# Nanobody variants against a dihydroneopterin aldolase

A leucine near the end of a helix marked this site on 7,8-dihydroneopterin aldolase from Flammeovirgaceae. With a neighbouring phenylalanine and proline, it formed a hydrophobic patch among polar residues, where the starting nanobody sat. All structures and outcomes here were computed rather than measured, with each effect judged by comparing predicted interfaces.

Target: MGKIKLDGIEFFAYHGFYKSERQVGRKFGVDLEVSTDFTKAAEEDSLEETINYEDLYKTIKTEMENPVHLLEFLANNICKKILELFPNVIEVTITLKKYNPPIGGICHSAGVTLSRSREAI

Starting nanobody: QVQLQESGGGLVQPGGSLRLSCAASGDVSSILYMGWYRQSPGKQRELVATIMATGSTSHVYSVKGRFTISRENAKNAWYLQMNSLKPEDTGVYYCHAYTENGEDSWGQGTQVTVSS

The predicted pose of the binder on its target:
Amino acid sequence: MGKIKLDGIEFFAYHGFYKSERQVGRKFGVDLEVSTDFTKAAEEDSLEETINYEDLYKTIKTEMENPVHLLEFLANNICKKILELFPNVIEVTITLKKYNPPIGGICHSAGVTLSRSREAI
Amino acid sequence: QVQLQESGGGLVQPGGSLRLSCAASGDVSSILYMGWYRQSPGKQRELVATIMATGSTSHVYSVKGRFTISRENAKNAWYLQMNSLKPEDTGVYYCHAYTENGEDSWGQGTQVTVSS
């Protein structure tokens, strides 16, 4: 059982609870990790029965381009979509960060981390 | 908008083979991922196989070694070759596309029946 990770992805996007956030936009960070069996790919240098991290990135990018209000909702949607589209993913963990959040003080980022597994659905 | 049309379903004996085809039209350049789902009687629709934008393929465990997804980009089509068919493979098979806009597109489905 192996893990495939994408760390430090950044997007300019328009998610947010406040209307001004959805109008102006800001930088968001994404870390993604999926658990899968890539034994064949590791032993045979093959793309069969593994997950290409370029496809994971494209999925994240597509979902990040659709504005929502809550990071929890977005994280949940991305996790569910990864499980729906990649049949060999066993568990997915995502961390979403909103940089320079509007919380009335100096804060580098605020975010959520969510994990989902195929059996839990 | 992407429109999908399946073909190739039918009645087949156990151990037989079928090849399903999906033809895409409309905004076909927006398609990122291609796939096949099935719905067995009394069950929820389930993923069978996918082909990703990079060409990576995945198959659900129950069909691995028996079914093969493939695509023909010049025709905007993808296929499901189904070999060693079993009665539990009976169901309605739907082709599926996921687009760069985050939208799922579905065909109307084609019936596959595996019985003596």

Numbering runs sequentially along each chain, not by an antibody scheme. All mutations were in the binder and were made on the running best, initially the starting nanobody.

## 1. Y33V, T54K, Y98F

With Y33V, T54K and Y98F, computed binding went down, and no reliable pose emerged. Binder Y33 (CDR1) had hydrogen-bonded to target D55 and T59, T54 (CDR2) to target D55, and Y98 (CDR3) to target E63. All these positions lost their hydroxyls together, so the cost could not be assigned to one.

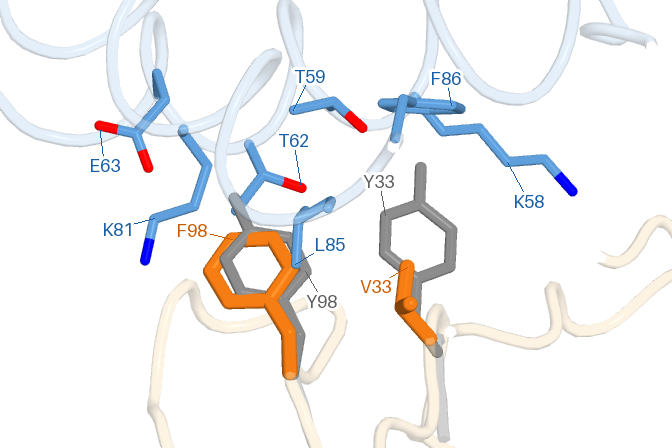
Y98F and Y33V, with old side chains gray, new ones orange and target residues, including T59, E63 and L85, blue. In every panel, a dashed line is a polar contact in that particular model; only those that persist from model to model count as bonds in the text.

## 2. A53L

A53L in CDR2 was predicted to bind worse. The alanine had grazed target D55 and K58, whereas leucine found no lasting contact. A larger hydrocarbon may have fitted poorly beside these charged residues.

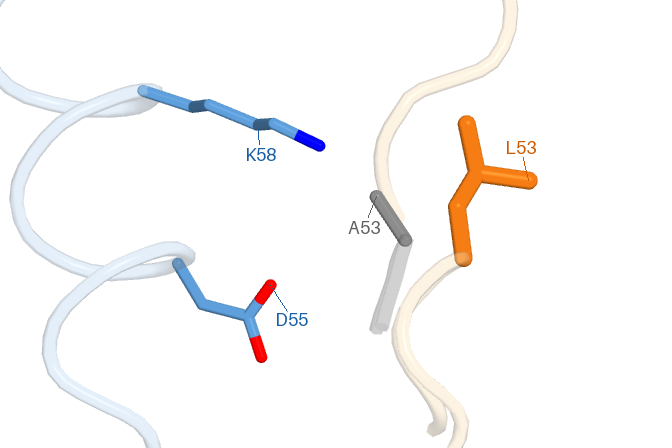
A53L with target D55 and K58.

## 3. H96L

H96L in CDR3 was predicted to be damaging. Histidine had only brushed target L85, and leucine, although chemically a natural partner, made no consistent contact. So small a contact change did not readily explain the result.

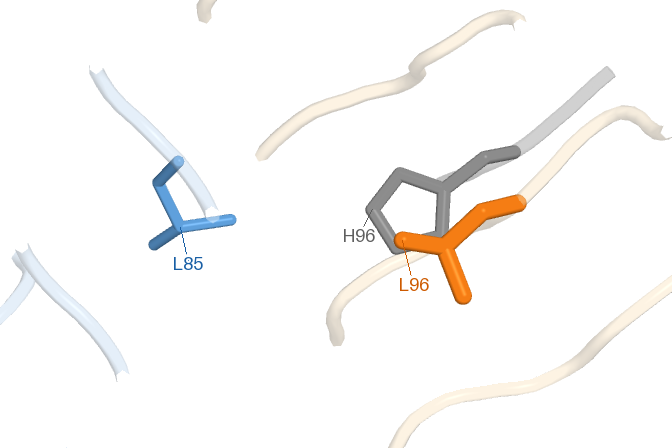
H96L with target L85.

## 4. T50S, T54I

The CDR2 pair T50S and T54I lowered computed binding. Binder position 50 still skimmed target L85 and P87. Isoleucine at 54 gave up threonine's hydrogen bonds to target D55 and its packing on N52 and D55, while binder M52 came off target L85. Either mutation could have contributed.

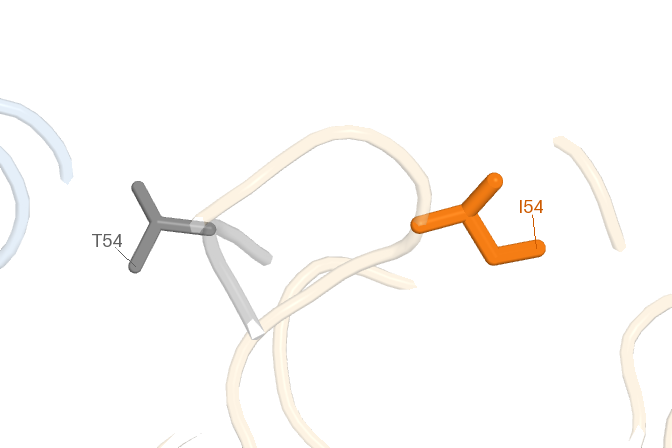
T54I, with the old binder overlaid on the new pose and no target residue near enough to draw.

## 5. L32G, Y98R

L32G in CDR1 and Y98R in CDR3 were predicted to bind far worse, leaving no credible pose. Binder L32 had scarcely reached target T62, but Y98 had rested against target T62, K81 and L85. Arginine probably replaced that ring poorly, especially beside a lysine, though glycine may also have loosened CDR1.

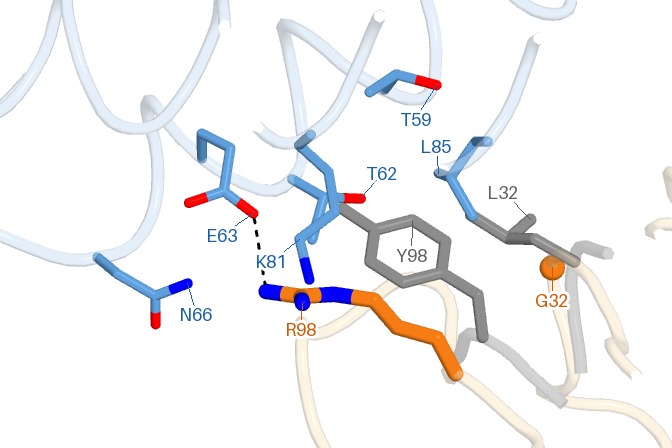
Y98R and L32G with target T62, E63, K81 and L85.

## 6. M52F, S56N

M52F and S56N, both in CDR2, raised computed binding and became the running best. Phenylalanine kept methionine's contacts with target D55, L85 and F86, while asparagine lay only loosely near target N52 and D55. Binder framework L47 gained packing on target L85 and F86, and binder A53 on target K58, although binder Y33 left target F86. A rigid ring may have organized the hydrophobic patch better, but neither mutation was tested alone.

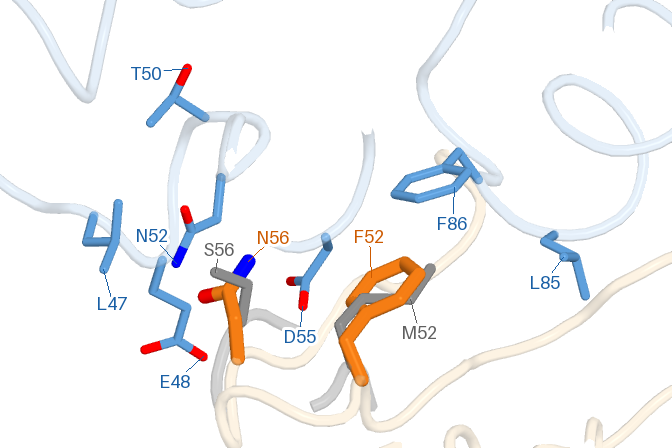
M52F and S56N with target N52, D55, L85 and F86.

## 7. E100I

E100I in CDR3 was predicted to be tolerated, with no clear change, and was not kept. Glutamate had grazed target T62 and E65, and isoleucine grazed only T62. The charge apparently mattered little at this peripheral position.

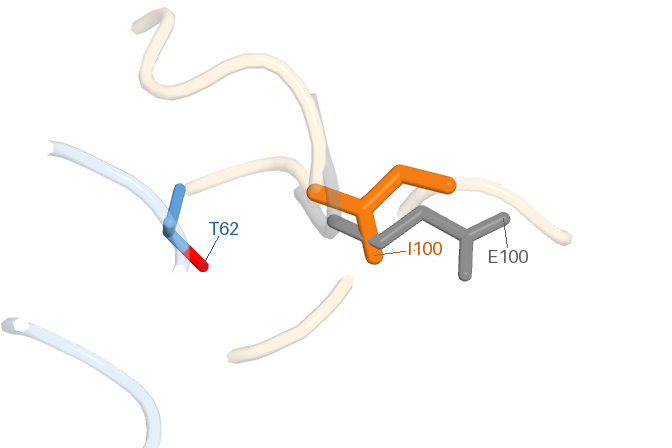
E100I with target T62.

## 8. G102A

G102A in CDR3 was predicted to be advantageous and joined the running best. Glycine had hardly met target T62 and E63, whereas alanine packed against target N66. Binder L32 settled onto target K58 and T62, and binder N56 hydrogen-bonded to target D55 as the backbone bond from binder T54 disappeared. The methyl group may have both filled a gap and steadied the loop.

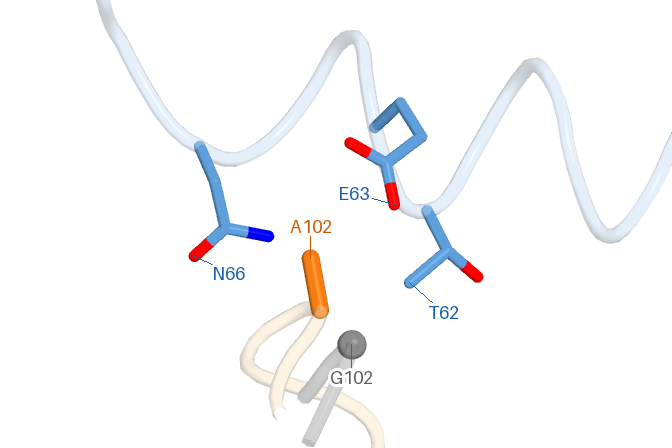
G102A with target T62, E63 and N66.

## 9. T54S, T57A, N101T

Computed binding fell with T54S and T57A in CDR2 plus N101T in CDR3. Serine kept the hydrogen bond to target D55 but not the packing, and binder positions 57 and 101 had little or no contact before or after. Binder Y33 lost its bonds to the backbone of target D55 and T59, and binder L32 left target T62, suggesting an indirect disturbance of CDR1.

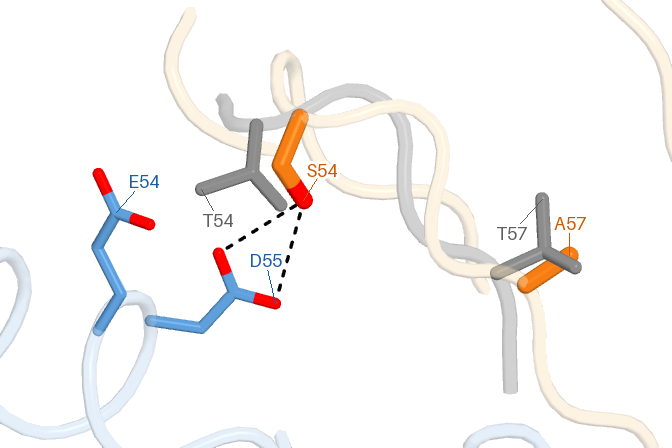
T54S and T57A with target E54 and D55.

## 10. Y33L, F52I, N101S

Y33L, F52I and N101S were predicted to be severely damaging, and the binder could not be placed with confidence. Its Y33 and F52 rings had together covered target D55, K58, L85 and F86, whereas N101 had only brushed target N66. The aliphatic replacements probably lacked the necessary breadth, and leucine could not supply tyrosine's hydrogen bonds.

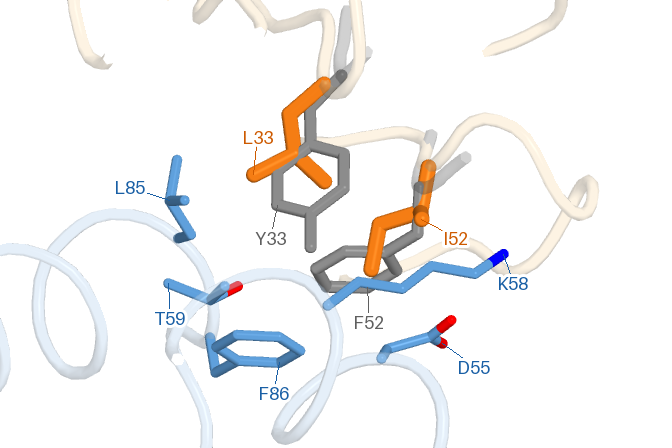
Y33L and F52I with target D55, T59, L85 and F86.

## 11. S58G

S58G in CDR2 left computed binding about level and was not adopted. Serine's packing against target P87 faded to a light touch, so that contact seemed dispensable.

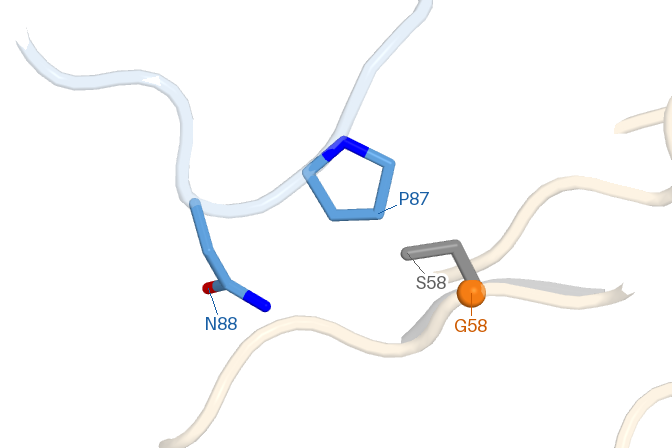
S58G with target P87 and N88.

## 12. L32H, A102H

With L32H and A102H, computed binding dropped sharply. Histidine at binder 102 packed on target T62, E63 and N66 and hydrogen-bonded to E63 and N66. However, histidine at 32 gave up leucine's packing on target K58 and T62. Binder L47 also left target F86, and binder N56 and E100 lost bonds to target D55 and N66, respectively. The local gains apparently could not offset these scattered losses.

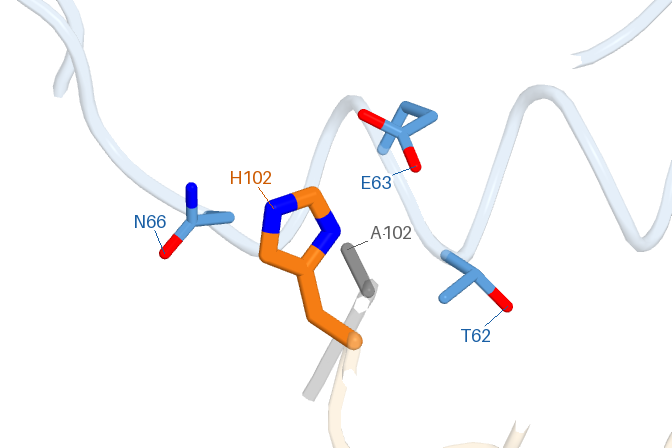
A102H with target T62, E63 and N66.

## 13. T50W, S58M, H59V

The CDR2 mutations T50W, S58M and H59V were predicted to bind worse. Tryptophan kept a hydrogen bond to the target L85 backbone and added packing on F86, while methionine still met target P87. Binder position 59 lost its backbone bond to target N88, and binder Y33 its bonds to the target backbone. Added bulk may have nudged the binder out of register.

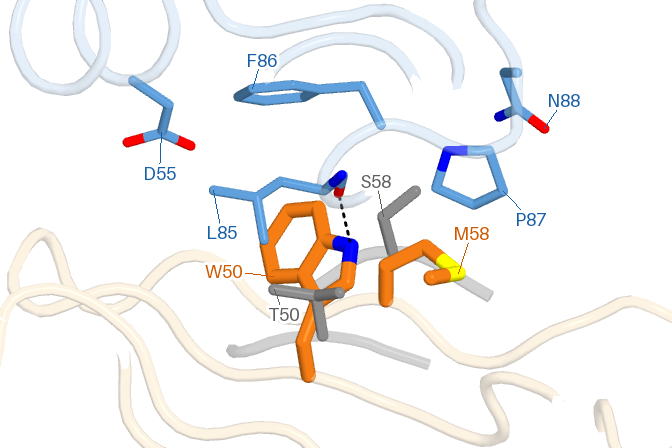
T50W and S58M with target L85, F86 and P87.

## 14. N56D, Y98H

N56D and Y98H brought a large fall in computed binding, with no dependable pose. Binder N56 had hydrogen-bonded to target D55, which would be expected to repel an aspartate. The shorter histidine at 98 may also have failed to span target L85 and E63 as tyrosine had.

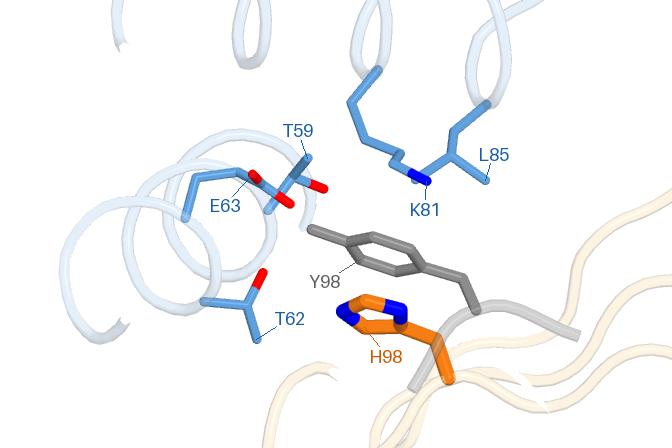
Y98H with target T62, E63, K81 and L85.

## 15. L32T, T50R, S58G

L32T, T50R and S58G were predicted to be damaging. The pose shifted: arginine still bonded to the target L85 backbone, but threonine at 32 lost target K58 and T62, and binder Y33 lost its hydrogen bonds. Glycine at 58 left target P87 and grazed E49. Since S58G alone had been neutral, the other mutations were likelier causes.

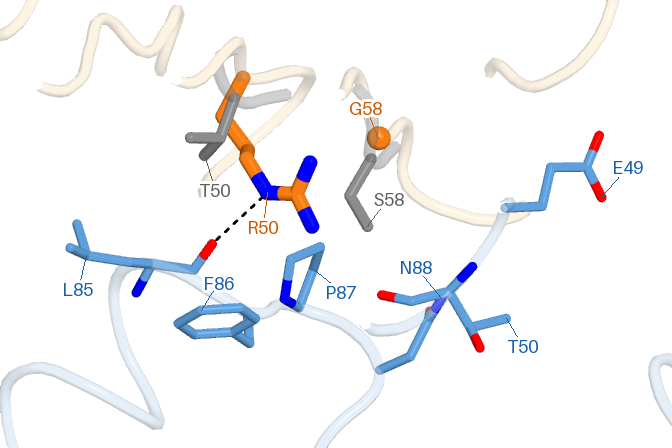
T50R and S58G with target E49, L85 and P87.

## 16. T54S, S58G, E100I

Combining T54S, S58G and E100I sent computed binding up, and this variant became the running best. Serine kept the hydrogen bond to target D55, isoleucine kept a backbone bond to target N66, and glycine eased off target P87. In the binder framework, V60 now packed on target P87 and the Y61 backbone bonded to target N88. Trimming CDR2 may have let the framework approach. S58G and E100I had each been neutral alone, and T54S was never isolated, so the credit stayed with the combination.

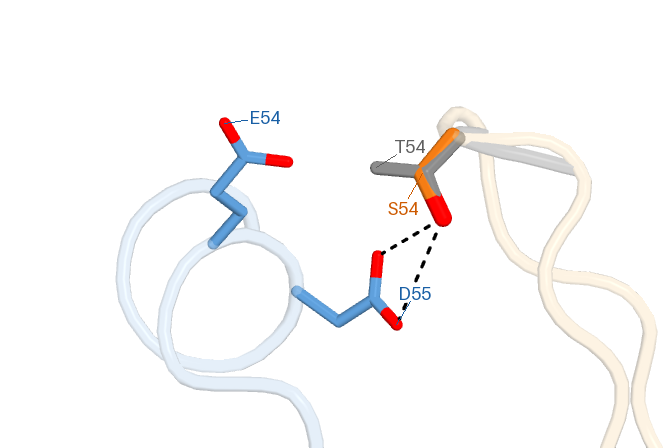
T54S with target E54 and D55.

## 17. Y33T, T50W

Y33T with T50W was predicted to bind much worse. Threonine at 33 still touched target L85 but lost tyrosine's hydrogen bonds and its packing on target K58. Tryptophan traded the bond to the target L85 backbone for packing on P87. Binder Y37, L47 and H59 lost contacts with target E84, F86 and N88, respectively, suggesting that the disruption spread.

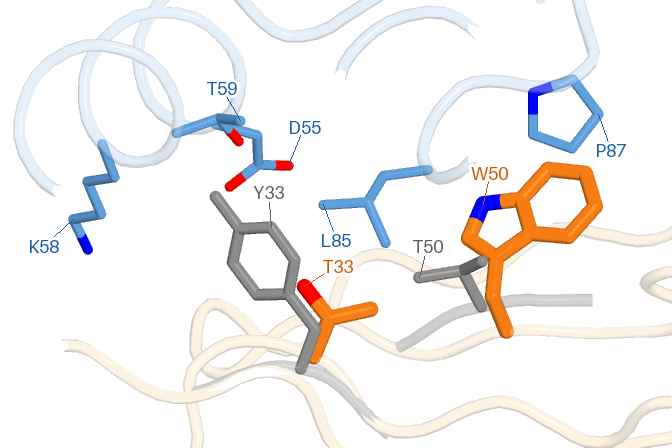
Y33T and T50W with target D55, T59, L85 and P87.

## 18. Y33F, Y98M, A102L

Computed binding went down steeply with Y33F, Y98M and A102L, and no trustworthy pose remained. The replacements could not reproduce the tyrosine hydroxyl bonds to target D55, T59 and E63. Leucine may also have crowded the spot where alanine had fitted against target E63 and N66.

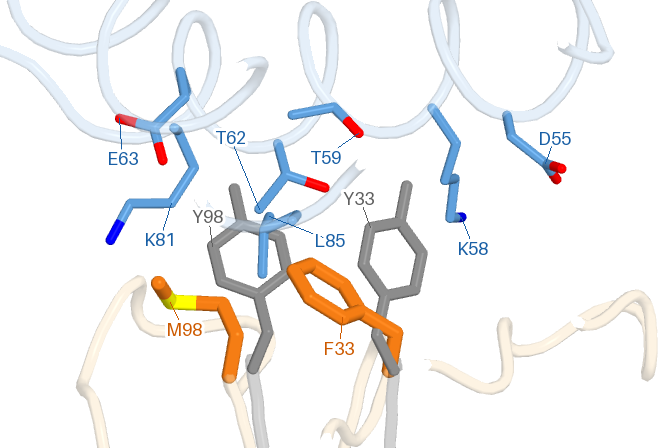
Y33F and Y98M overlaid on the earlier design's pose, with target D55, T59, E63 and L85.

## 19. S54F, N101S

S54F and N101S were predicted to be tolerated, leaving the running best unchanged. Phenylalanine gave up serine's hydrogen bond and merely skimmed target D55, while binder position 101 still grazed target N66. That bond was apparently not essential in this background, perhaps because binder N56 also engaged target D55.

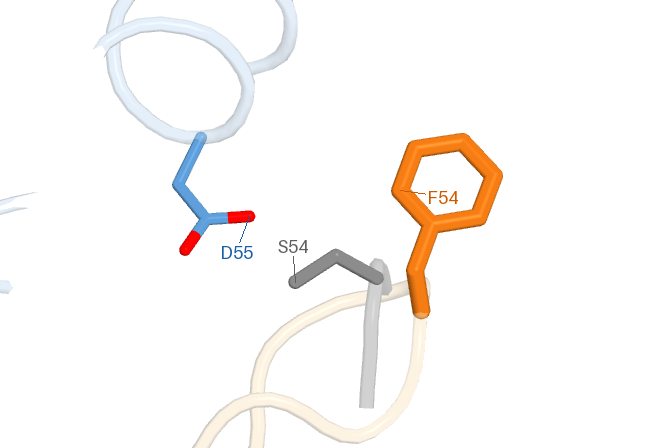
S54F with target D55.

## The final design and what the target wants

Variant 16 was the overall best, carrying M52F, T54S, S56N, S58G, E100I and G102A. It was predicted to bind far better than the start, with a confidently modelled interface.

Final nanobody: QVQLQESGGGLVQPGGSLRLSCAASGDVSSILYMGWYRQSPGKQRELVATIFASGNTGHVYSVKGRFTISRENAKNAWYLQMNSLKPEDTGVYYCHAYTINAEDSWGQGTQVTVSS

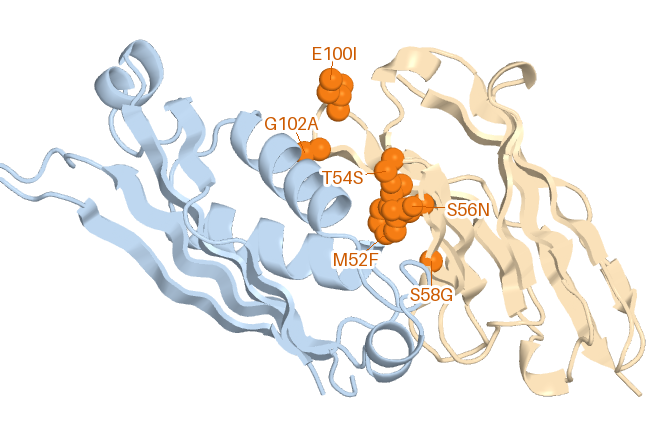
The final complex, with the target pale blue, the binder pale orange and side chains that differ from the start as orange spheres.

The predictions favored tyrosines at binder 33 and 98, each laying a ring on target L85 while hydrogen-bonding nearby: Y33 to target D55 and T59, and Y98 to target E63. Every variant replacing either fared worse, although none did so in isolation.

Around them, the models favored hydrophobic cover of target L85, F86 and P87 by binder L47, F52 and V60, with binder L32 against target K58 and T62. Small side chains suited binder 50, 53 and 102, and a neutral hydrogen-bonding residue at 56 suited target D55. At the rim, binder K64 and D104 formed salt bridges with target E49 and K81, though neither was tested. Binder positions 58, 100 and 101, and in the final background 54, accepted some change.

The predictions argued against removing the tyrosines, adding bulk at binder 50, 53 or 102, and probably placing an acid beside target D55. New contacts did not pay when they came at the expense of the established ones.